Mutating a minibinder against a bacterial DUF559 domain-containing protein

The target was a bacterial DUF559 domain-containing protein, represented by this sequence: MTDRIFNKNKTKEKRRSLRQKETEAEKITWNRLRGRKFMELKFRRQYSIGEYIVDFYCPELNLVVEIDGLIHFRKENREYDKVRTEFINSLGIKVVRFRNKEVLEDIDTVLAKLKDYISDKR

The starting minibinder had this sequence: QPLTIAELKRRLRAFVPKLRSAELRRRFRSLLRKMRSRNDLVQLLGARGWITRRAKSPAEREEKFARLLAGQERNVAREAAGEDDDDDDQ

The predicted pose of the binder on its target:
Amino acid sequence: MTDRIFNKNKTKEKRRSLRQKETEAEKITWNRLRGRKFMELKFRRQYSIGEYIVDFYCPELNLVVEIDGLIHFRKENREYDKVRTEFINSLGIKVVRFRNKEVLEDIDTVLAKLKDYISDKR
Amino acid sequence: QPLTIAELKRRLRAFVPKLRSAELRRRFRSLLRKMRSRNDLVQLLGARGWITRRAKSPAEREEKFARLLAGQERNVAREAAGEDDDDDDQ
């Protein structure tokens, strides 16, 4: 009885901790993108494209930037992400992805990579 | 020549009678009156086409259109509230 209750609390705290880290990475990125602070480009956050919600969207470049958590290797998750990306691409919108870890460890490197990607596209 | 906002809305309005739900038809008309962005209209037209080509049943098609409309309604509402001006994290 006690072990089950204790184990439930540990799992709940682990899920809360993972959710906070994902939210923190998105907040860090948004704080750097908002207000045209990055390359004088306007980004929108939590924007709806079709039936999907994307982390960040730049209308001028037709560019989606996503901050992804750990990727499951299960086939179902990969197929869902593939269909979602194919849909977004079918609208002429490009998707660039960074991991939560990259943002949390060194947001400046993430932004440098994003700038290089945009400069090559332009 | 790129399509104008009026032309994009005309093409989208021609689709409204194909929606099975009277509620969705009303929402689609209301959404189109509120939309001001050519880029958003182009995306909506493309998303409609993508759903039409890939839905496996009429019920799935209607369900995906409902989600499409809800997403665009959310974008419009957030823009009207000033949330896209970088001053609200919600």

All structures and effects on binding described here were computed, and none has been tested by experiment.

1. The first variant changed the binder's L to I at position 68, R to P at position 74 and D to S at position 89. Predicted binding fell far below that of the starting design. Binder L68 had rested against target G50, and R74 had hydrogen-bonded to target Q46 and S48, but the variant could not be placed reliably. Proline may have disrupted the binder's fourth helix, although its effect was not isolated.

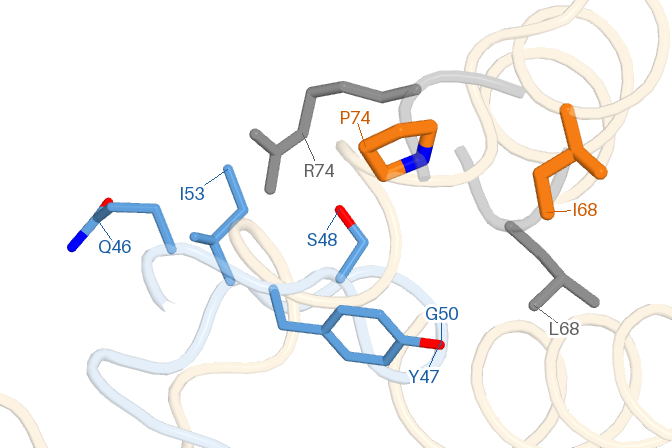
R to P at position 74 and L to I at position 68, overlaid on the earlier pose, with old side chains gray, new ones orange and target residues, including Q46, S48 and G50, blue. Only one of the repeated predictions is pictured each time, with dashes for its possible hydrogen bonds; the text follows the consensus of the predictions, so the two can differ.

2. G to H at position 71, R to Q at position 74 and R to L at position 78 gave much weaker predicted binding than the starting design. No dependable binding arrangement emerged. The original residues had hydrogen-bonded to target R45, Q46 and S48, so the mutations plausibly removed those bonds while crowding a spot where glycine had allowed a close approach.

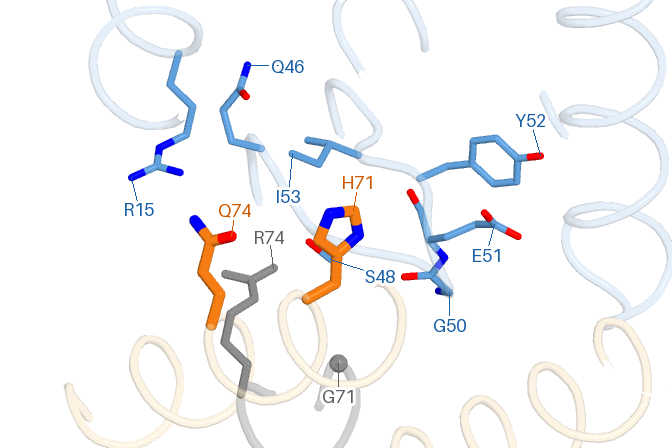
G to H at position 71 and R to Q at position 74, with target residues including Q46, S48 and G50.

3. A to V at position 47, K to R at position 64 and D to V at position 85 greatly hindered binding in the model. Binder V47 reached target G50 and L91 as well as F87, and R64 kept the salt bridge to target E51. Elsewhere, hydrogen bonds to target Y57, Q46 and K42 disappeared. The bulkier valine at position 47 may have disturbed the fit, but any of the mutations could have contributed.

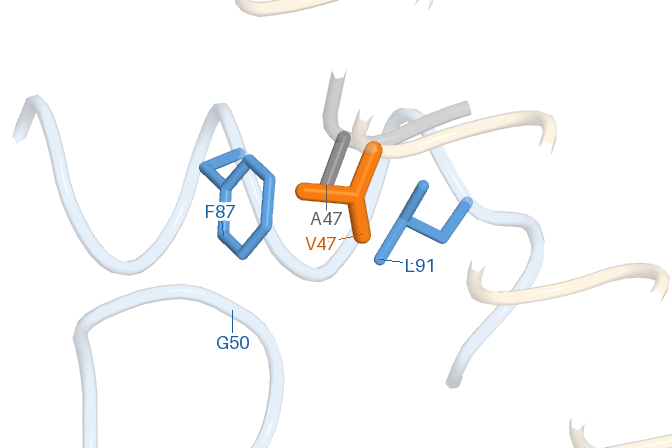
A to V at position 47, with target G50, F87 and L91.

4. With D to E at position 40, K to L at position 64 and D to S at position 86, the binder was expected to grip more loosely than the starting design. It shifted on the target, and its E40 formed a salt bridge to target R44. However, L64 could not pair with the charge of target E51, and S86 lost the contacts with target R34 and G35. The losses apparently outweighed the gains.

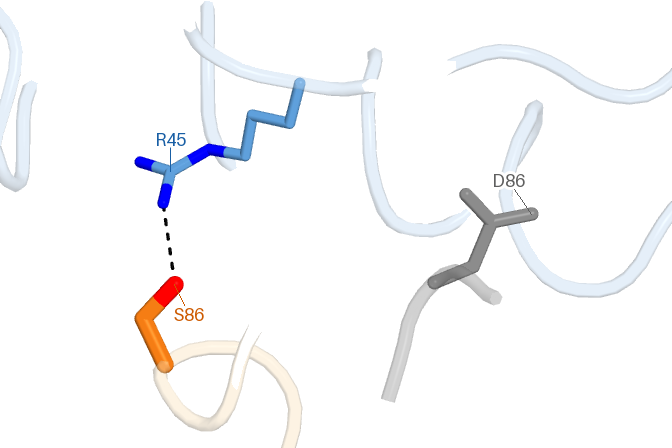
D to S at position 86 near target R45, with the earlier binder overlaid on the new pose.

5. N to S at position 75, on its own, severely undermined the predicted interaction. Binder N75 had lain against target Y47 and S48 and hydrogen-bonded to the S48 backbone. With serine, the model found no convincing placement. Serine is also polar but is shorter, which suggests that this site needed the reach and geometry of asparagine's amide.

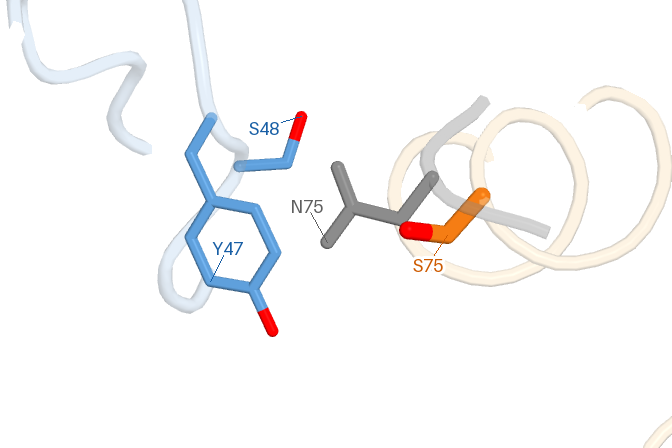
N to S at position 75, with target Y47 and S48.

6. After Q to R at position 90, modeled binding moved neither up nor down appreciably. Neither side chain made lasting contact with the target from the tip of the binder's tail, so the added charge probably had nothing to act on. The starting design remained the best so far.

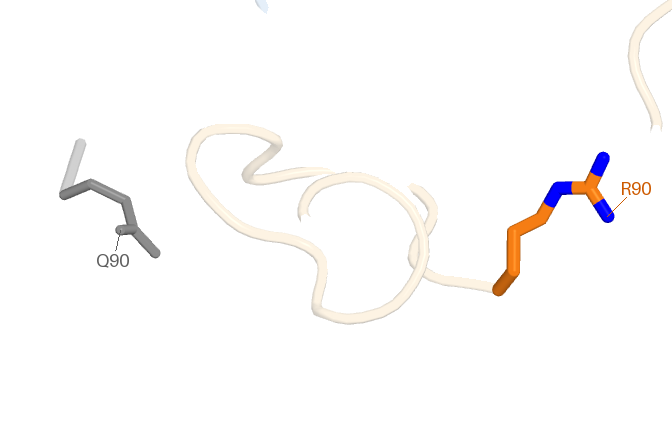
Q to R at position 90, with the earlier binder overlaid on the new pose and no target residue close enough to show.

7. R to S at position 74 came out weaker than the starting design in the prediction. Binder R74 had hydrogen-bonded to target S48 and the backbone of Q46, whereas serine made no stable contact, probably because it was too short. Binder D84 also let go of target K42 and R44.

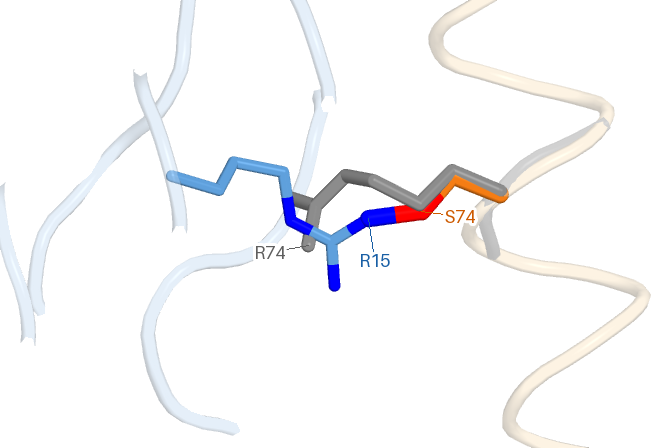
R to S at position 74, with target R15 and the earlier binder overlaid on the new pose.

8. K to E at position 64, R to T at position 67 and D to E at position 89 hurt predicted binding badly. Binder K64 and R67 had formed salt bridges with target E51. T67 still touched that residue, but the bridges were gone, and neither E64 nor E89 engaged the target. Losing positive charge opposite an acidic residue was a likely cause.

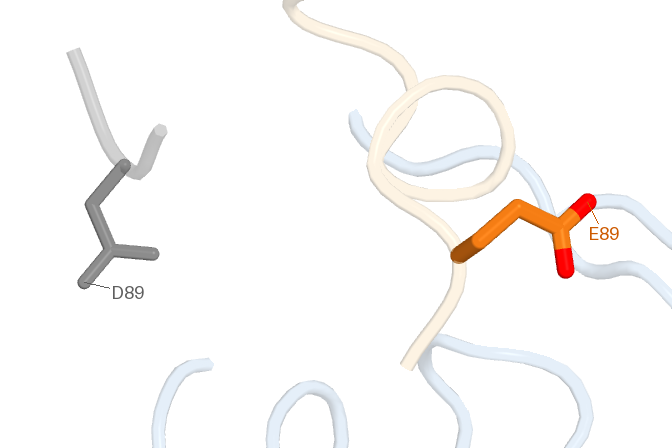
D to E at position 89, with the earlier binder overlaid on the new pose and no target residue within range.

9. With E to L at position 83, the binder was predicted to hold the target more tightly than the starting design did. E83 had made no lasting contact. Now the backbones of binder L83 and D84 hydrogen-bonded to target R45, while D84 gave up its bond to target K42. Since the new bonds used the backbone, leucine may have acted indirectly, changing how the acidic tail lay. This became the best design so far.

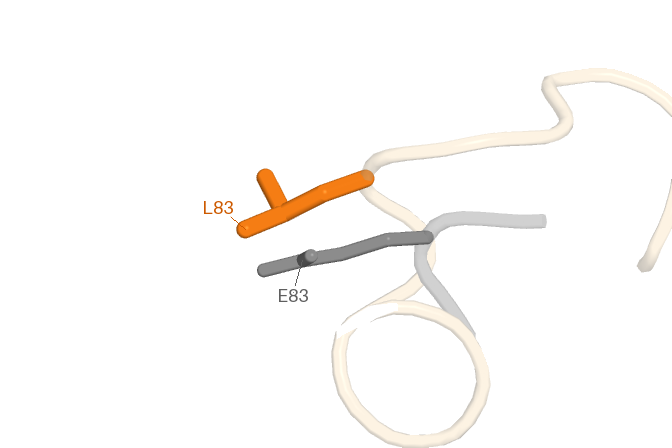
E to L at position 83, with no target residue near enough to draw.

10. E to A at position 79 preserved the modeled interaction at about the level of the best design so far. Binder E79 had formed a salt bridge with target R44, which alanine could not replace. That pair evidently added little, as often happens when charged groups can interact with water instead. The mutation was not kept in this round.

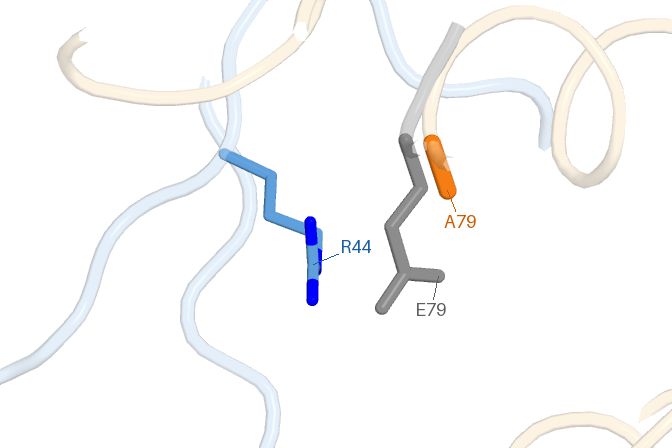
E to A at position 79, with target R44.

11. After L to V at position 68, computed binding stayed about level with the best design so far. Valine touched target E51 as well as G50, but binder R78 lost its hydrogen bond to target Q46, and L83 and D84 lost theirs to target R45. That cast some doubt on the R45 bonds as the explanation for variant 9. L68 stayed.

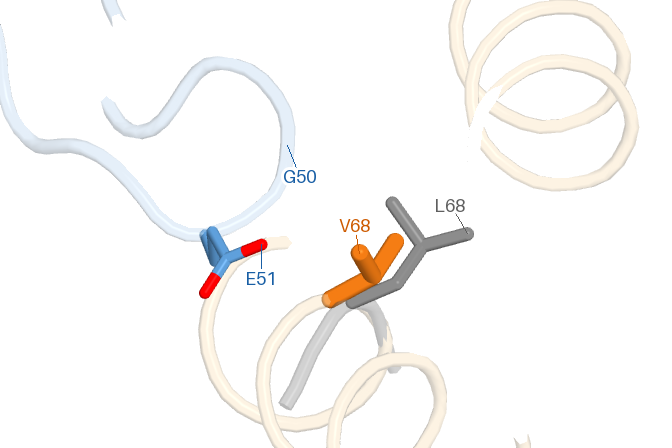
L to V at position 68, with target G50 and E51.

12. P to K at position 2 was roughly equivalent to the best design so far in the prediction. Neither residue held on to the target. Contacts from binder R78 to target Q46 and from D86 to target R34 dropped away without an evident cost, and the mutation was set aside.

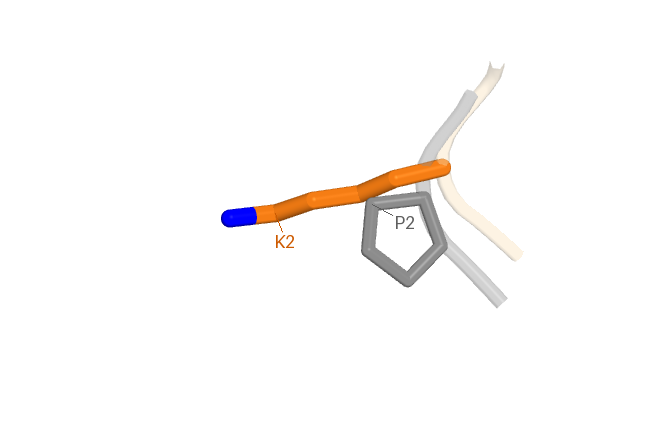
P to K at position 2, with no target residue close enough to show.

13. Q to I at position 43, W to Y at position 50 and E to A at position 79 together helped predicted binding. Binder I43 traded glutamine's hydrogen bond to target Y57 for nonpolar contact with it, and still touched target I93. Y50 met target S90 as well as F87, while A79 gave up the bridge to target R44. Binder N39 also gained contact with target P59 and a hydrogen bond to N62. Because A79 alone had been neutral, a better fit along the third helix seemed likely, though no single mutation could take the credit. All three were carried forward.

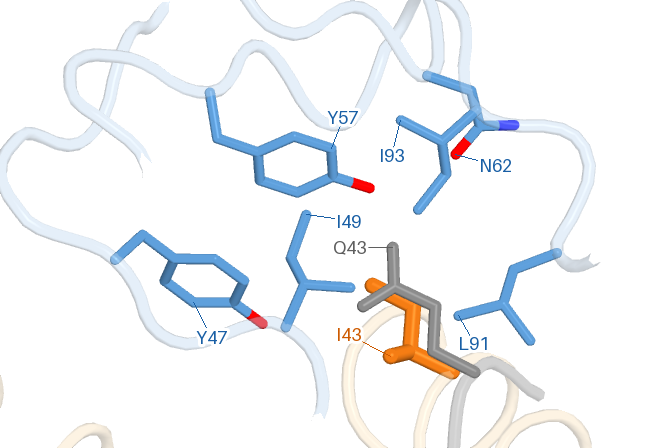
Q to I at position 43, with target residues including Y57, L91 and I93.

14. With I to V at position 43, the binder was expected to grip about as tightly as the best design so far. The smaller valine only brushed target I49, Y57, L91 and I93, while binder A47 gained contact with target L91. Isoleucine's closer packing therefore seemed dispensable, or was compensated nearby. I43 was retained.

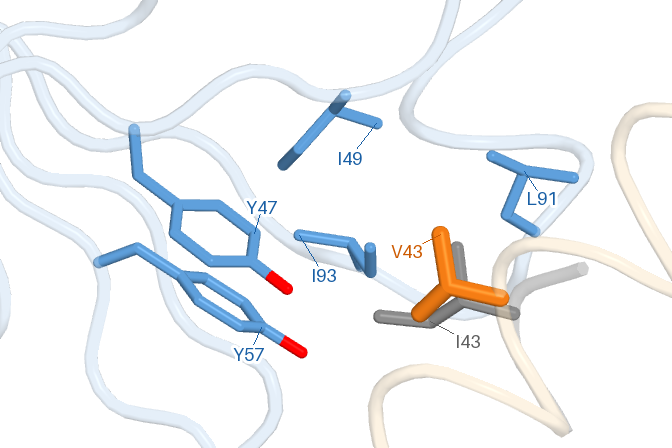
I to V at position 43, with target Y47, I49, Y57, L91 and I93.

15. A to S at position 79 left the predicted interaction essentially intact. Alanine had made no stable contact, and serine only grazed target R44. Taken with variant 10, this suggested a tolerant position where glutamate, alanine and serine served similarly. A79 stayed.

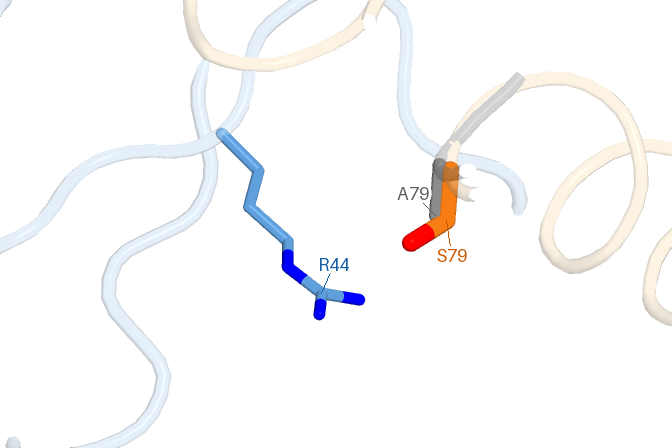
A to S at position 79, with target R44.

16. After Q to W at position 72, N to W at position 75 and D to W at position 84, modeled binding dropped far below the best design so far. No trustworthy complex emerged. Binder Q72 had skimmed target Y47, while N75 and D84 had bonded to the target backbone at S48 and R45, respectively. The large rings may not have fitted, and losing N75 had already proved costly by itself.

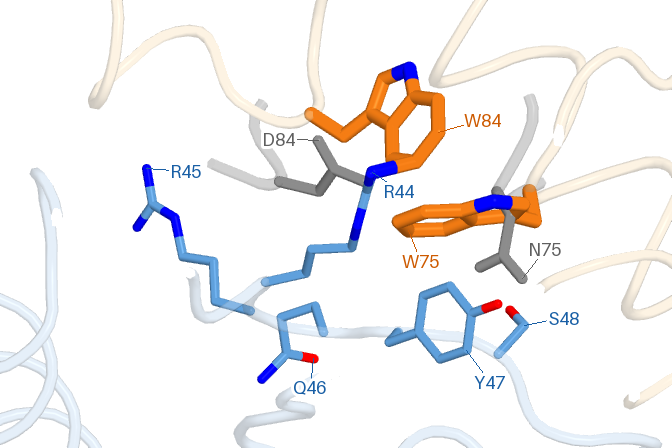
N to W at position 75 and D to W at position 84, with target R44 through S48.

17. N to V at position 39, D to N at position 40 and G to K at position 71 gave far weaker predicted binding than the best design so far. The binder's placement became uncertain. Valine could not supply N39's hydrogen bonds to target Y57 and N62, and asparagine lacked D40's charge for target R44. Lysine may also have crowded target S48 and G50, but these effects could not be separated.

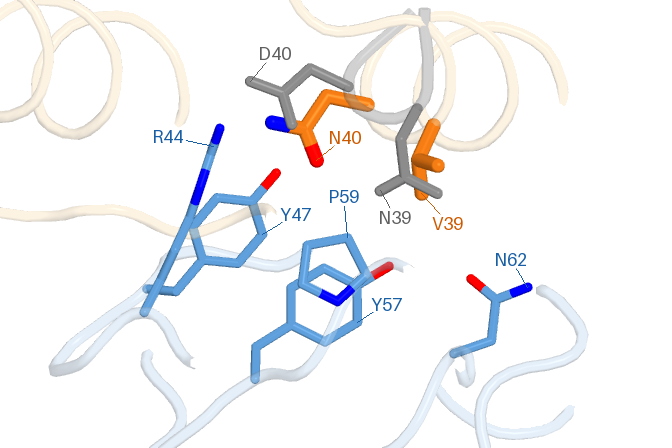
N to V at position 39 and D to N at position 40, overlaid on the earlier pose, with target R44, Y47, Y57, P59 and N62.

18. I to V at position 51 was about neutral for binding in the model. Neither side chain consistently reached the target. Binder N39 lost its hydrogen bond to target N62, suggesting that this bond was not essential. I51 was kept.

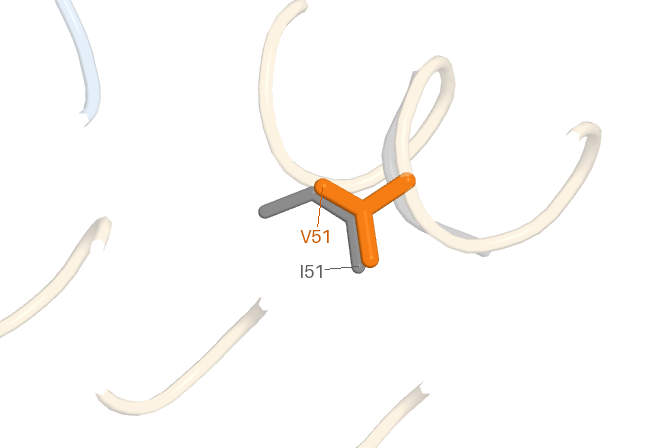
I to V at position 51, with no target residue near enough to draw.

19. With D to G at position 85, the binder was predicted to hold on about as firmly as the best design so far. Glycine lost the salt bridge to target K42, making only glancing contact with it and with target W30. The neighboring binder D86 took up the bridge, which may explain the even outcome. The mutation was not adopted.

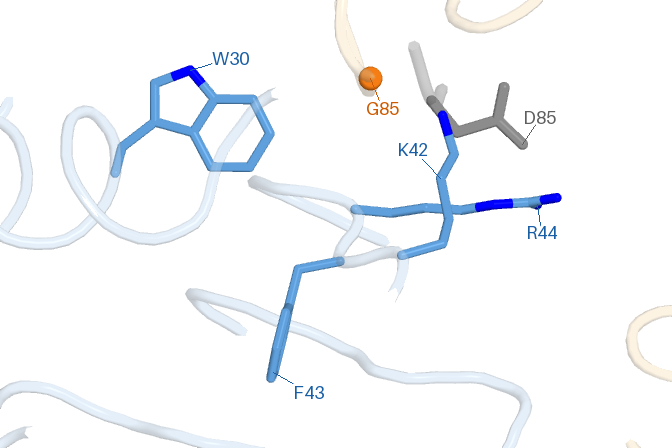
D to G at position 85, with target W30, K42, F43 and R44.

The best design overall was variant 13, which was predicted to bind better than the start. It combined Q to I at position 43, W to Y at position 50, E to A at position 79 and E to L at position 83: QPLTIAELKRRLRAFVPKLRSAELRRRFRSLLRKMRSRNDLVILLGARGYITRRAKSPAEREEKFARLLAGQERNVARAAAGLDDDDDDQ

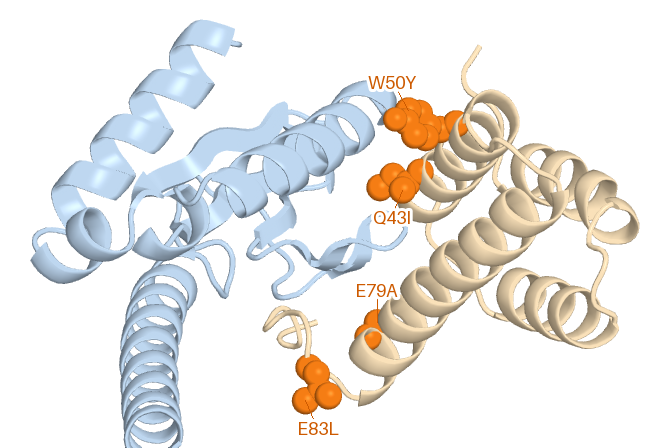
The final complex, with the target pale blue, the binder pale orange and the side chains that differ from the start as orange spheres.

For this target, the predictions favored a binder whose fourth helix hydrogen-bonded along target R45 to S48. The clearest evidence was for an asparagine at binder position 75 and an arginine at 74, since serine at either lowered predicted binding. Binder R78 bonded to the same stretch, and R67 supplied a positive charge opposite target E51.

On the third helix, the favored design set polar N39 against target Y57 and acidic D40 against target R44 and Y47. Isoleucine or valine at 43, a small alanine at 47 and an aromatic tyrosine at 50 faced the largely hydrophobic surface around target F87, L91 and I93. In the tail, leucine was preferred to glutamate at 83, while the single mutations at binder positions 2, 51, 68, 79, 85 and 90 made little difference.

Beyond preserving R74 and N75, the predictions argued against proline in the fourth helix, bulky residues at 71 or 75, loss of the polar contacts at 39 and 40, and removal of the positive charge facing target E51. Those warnings are less certain, because each came from variants carrying several mutations.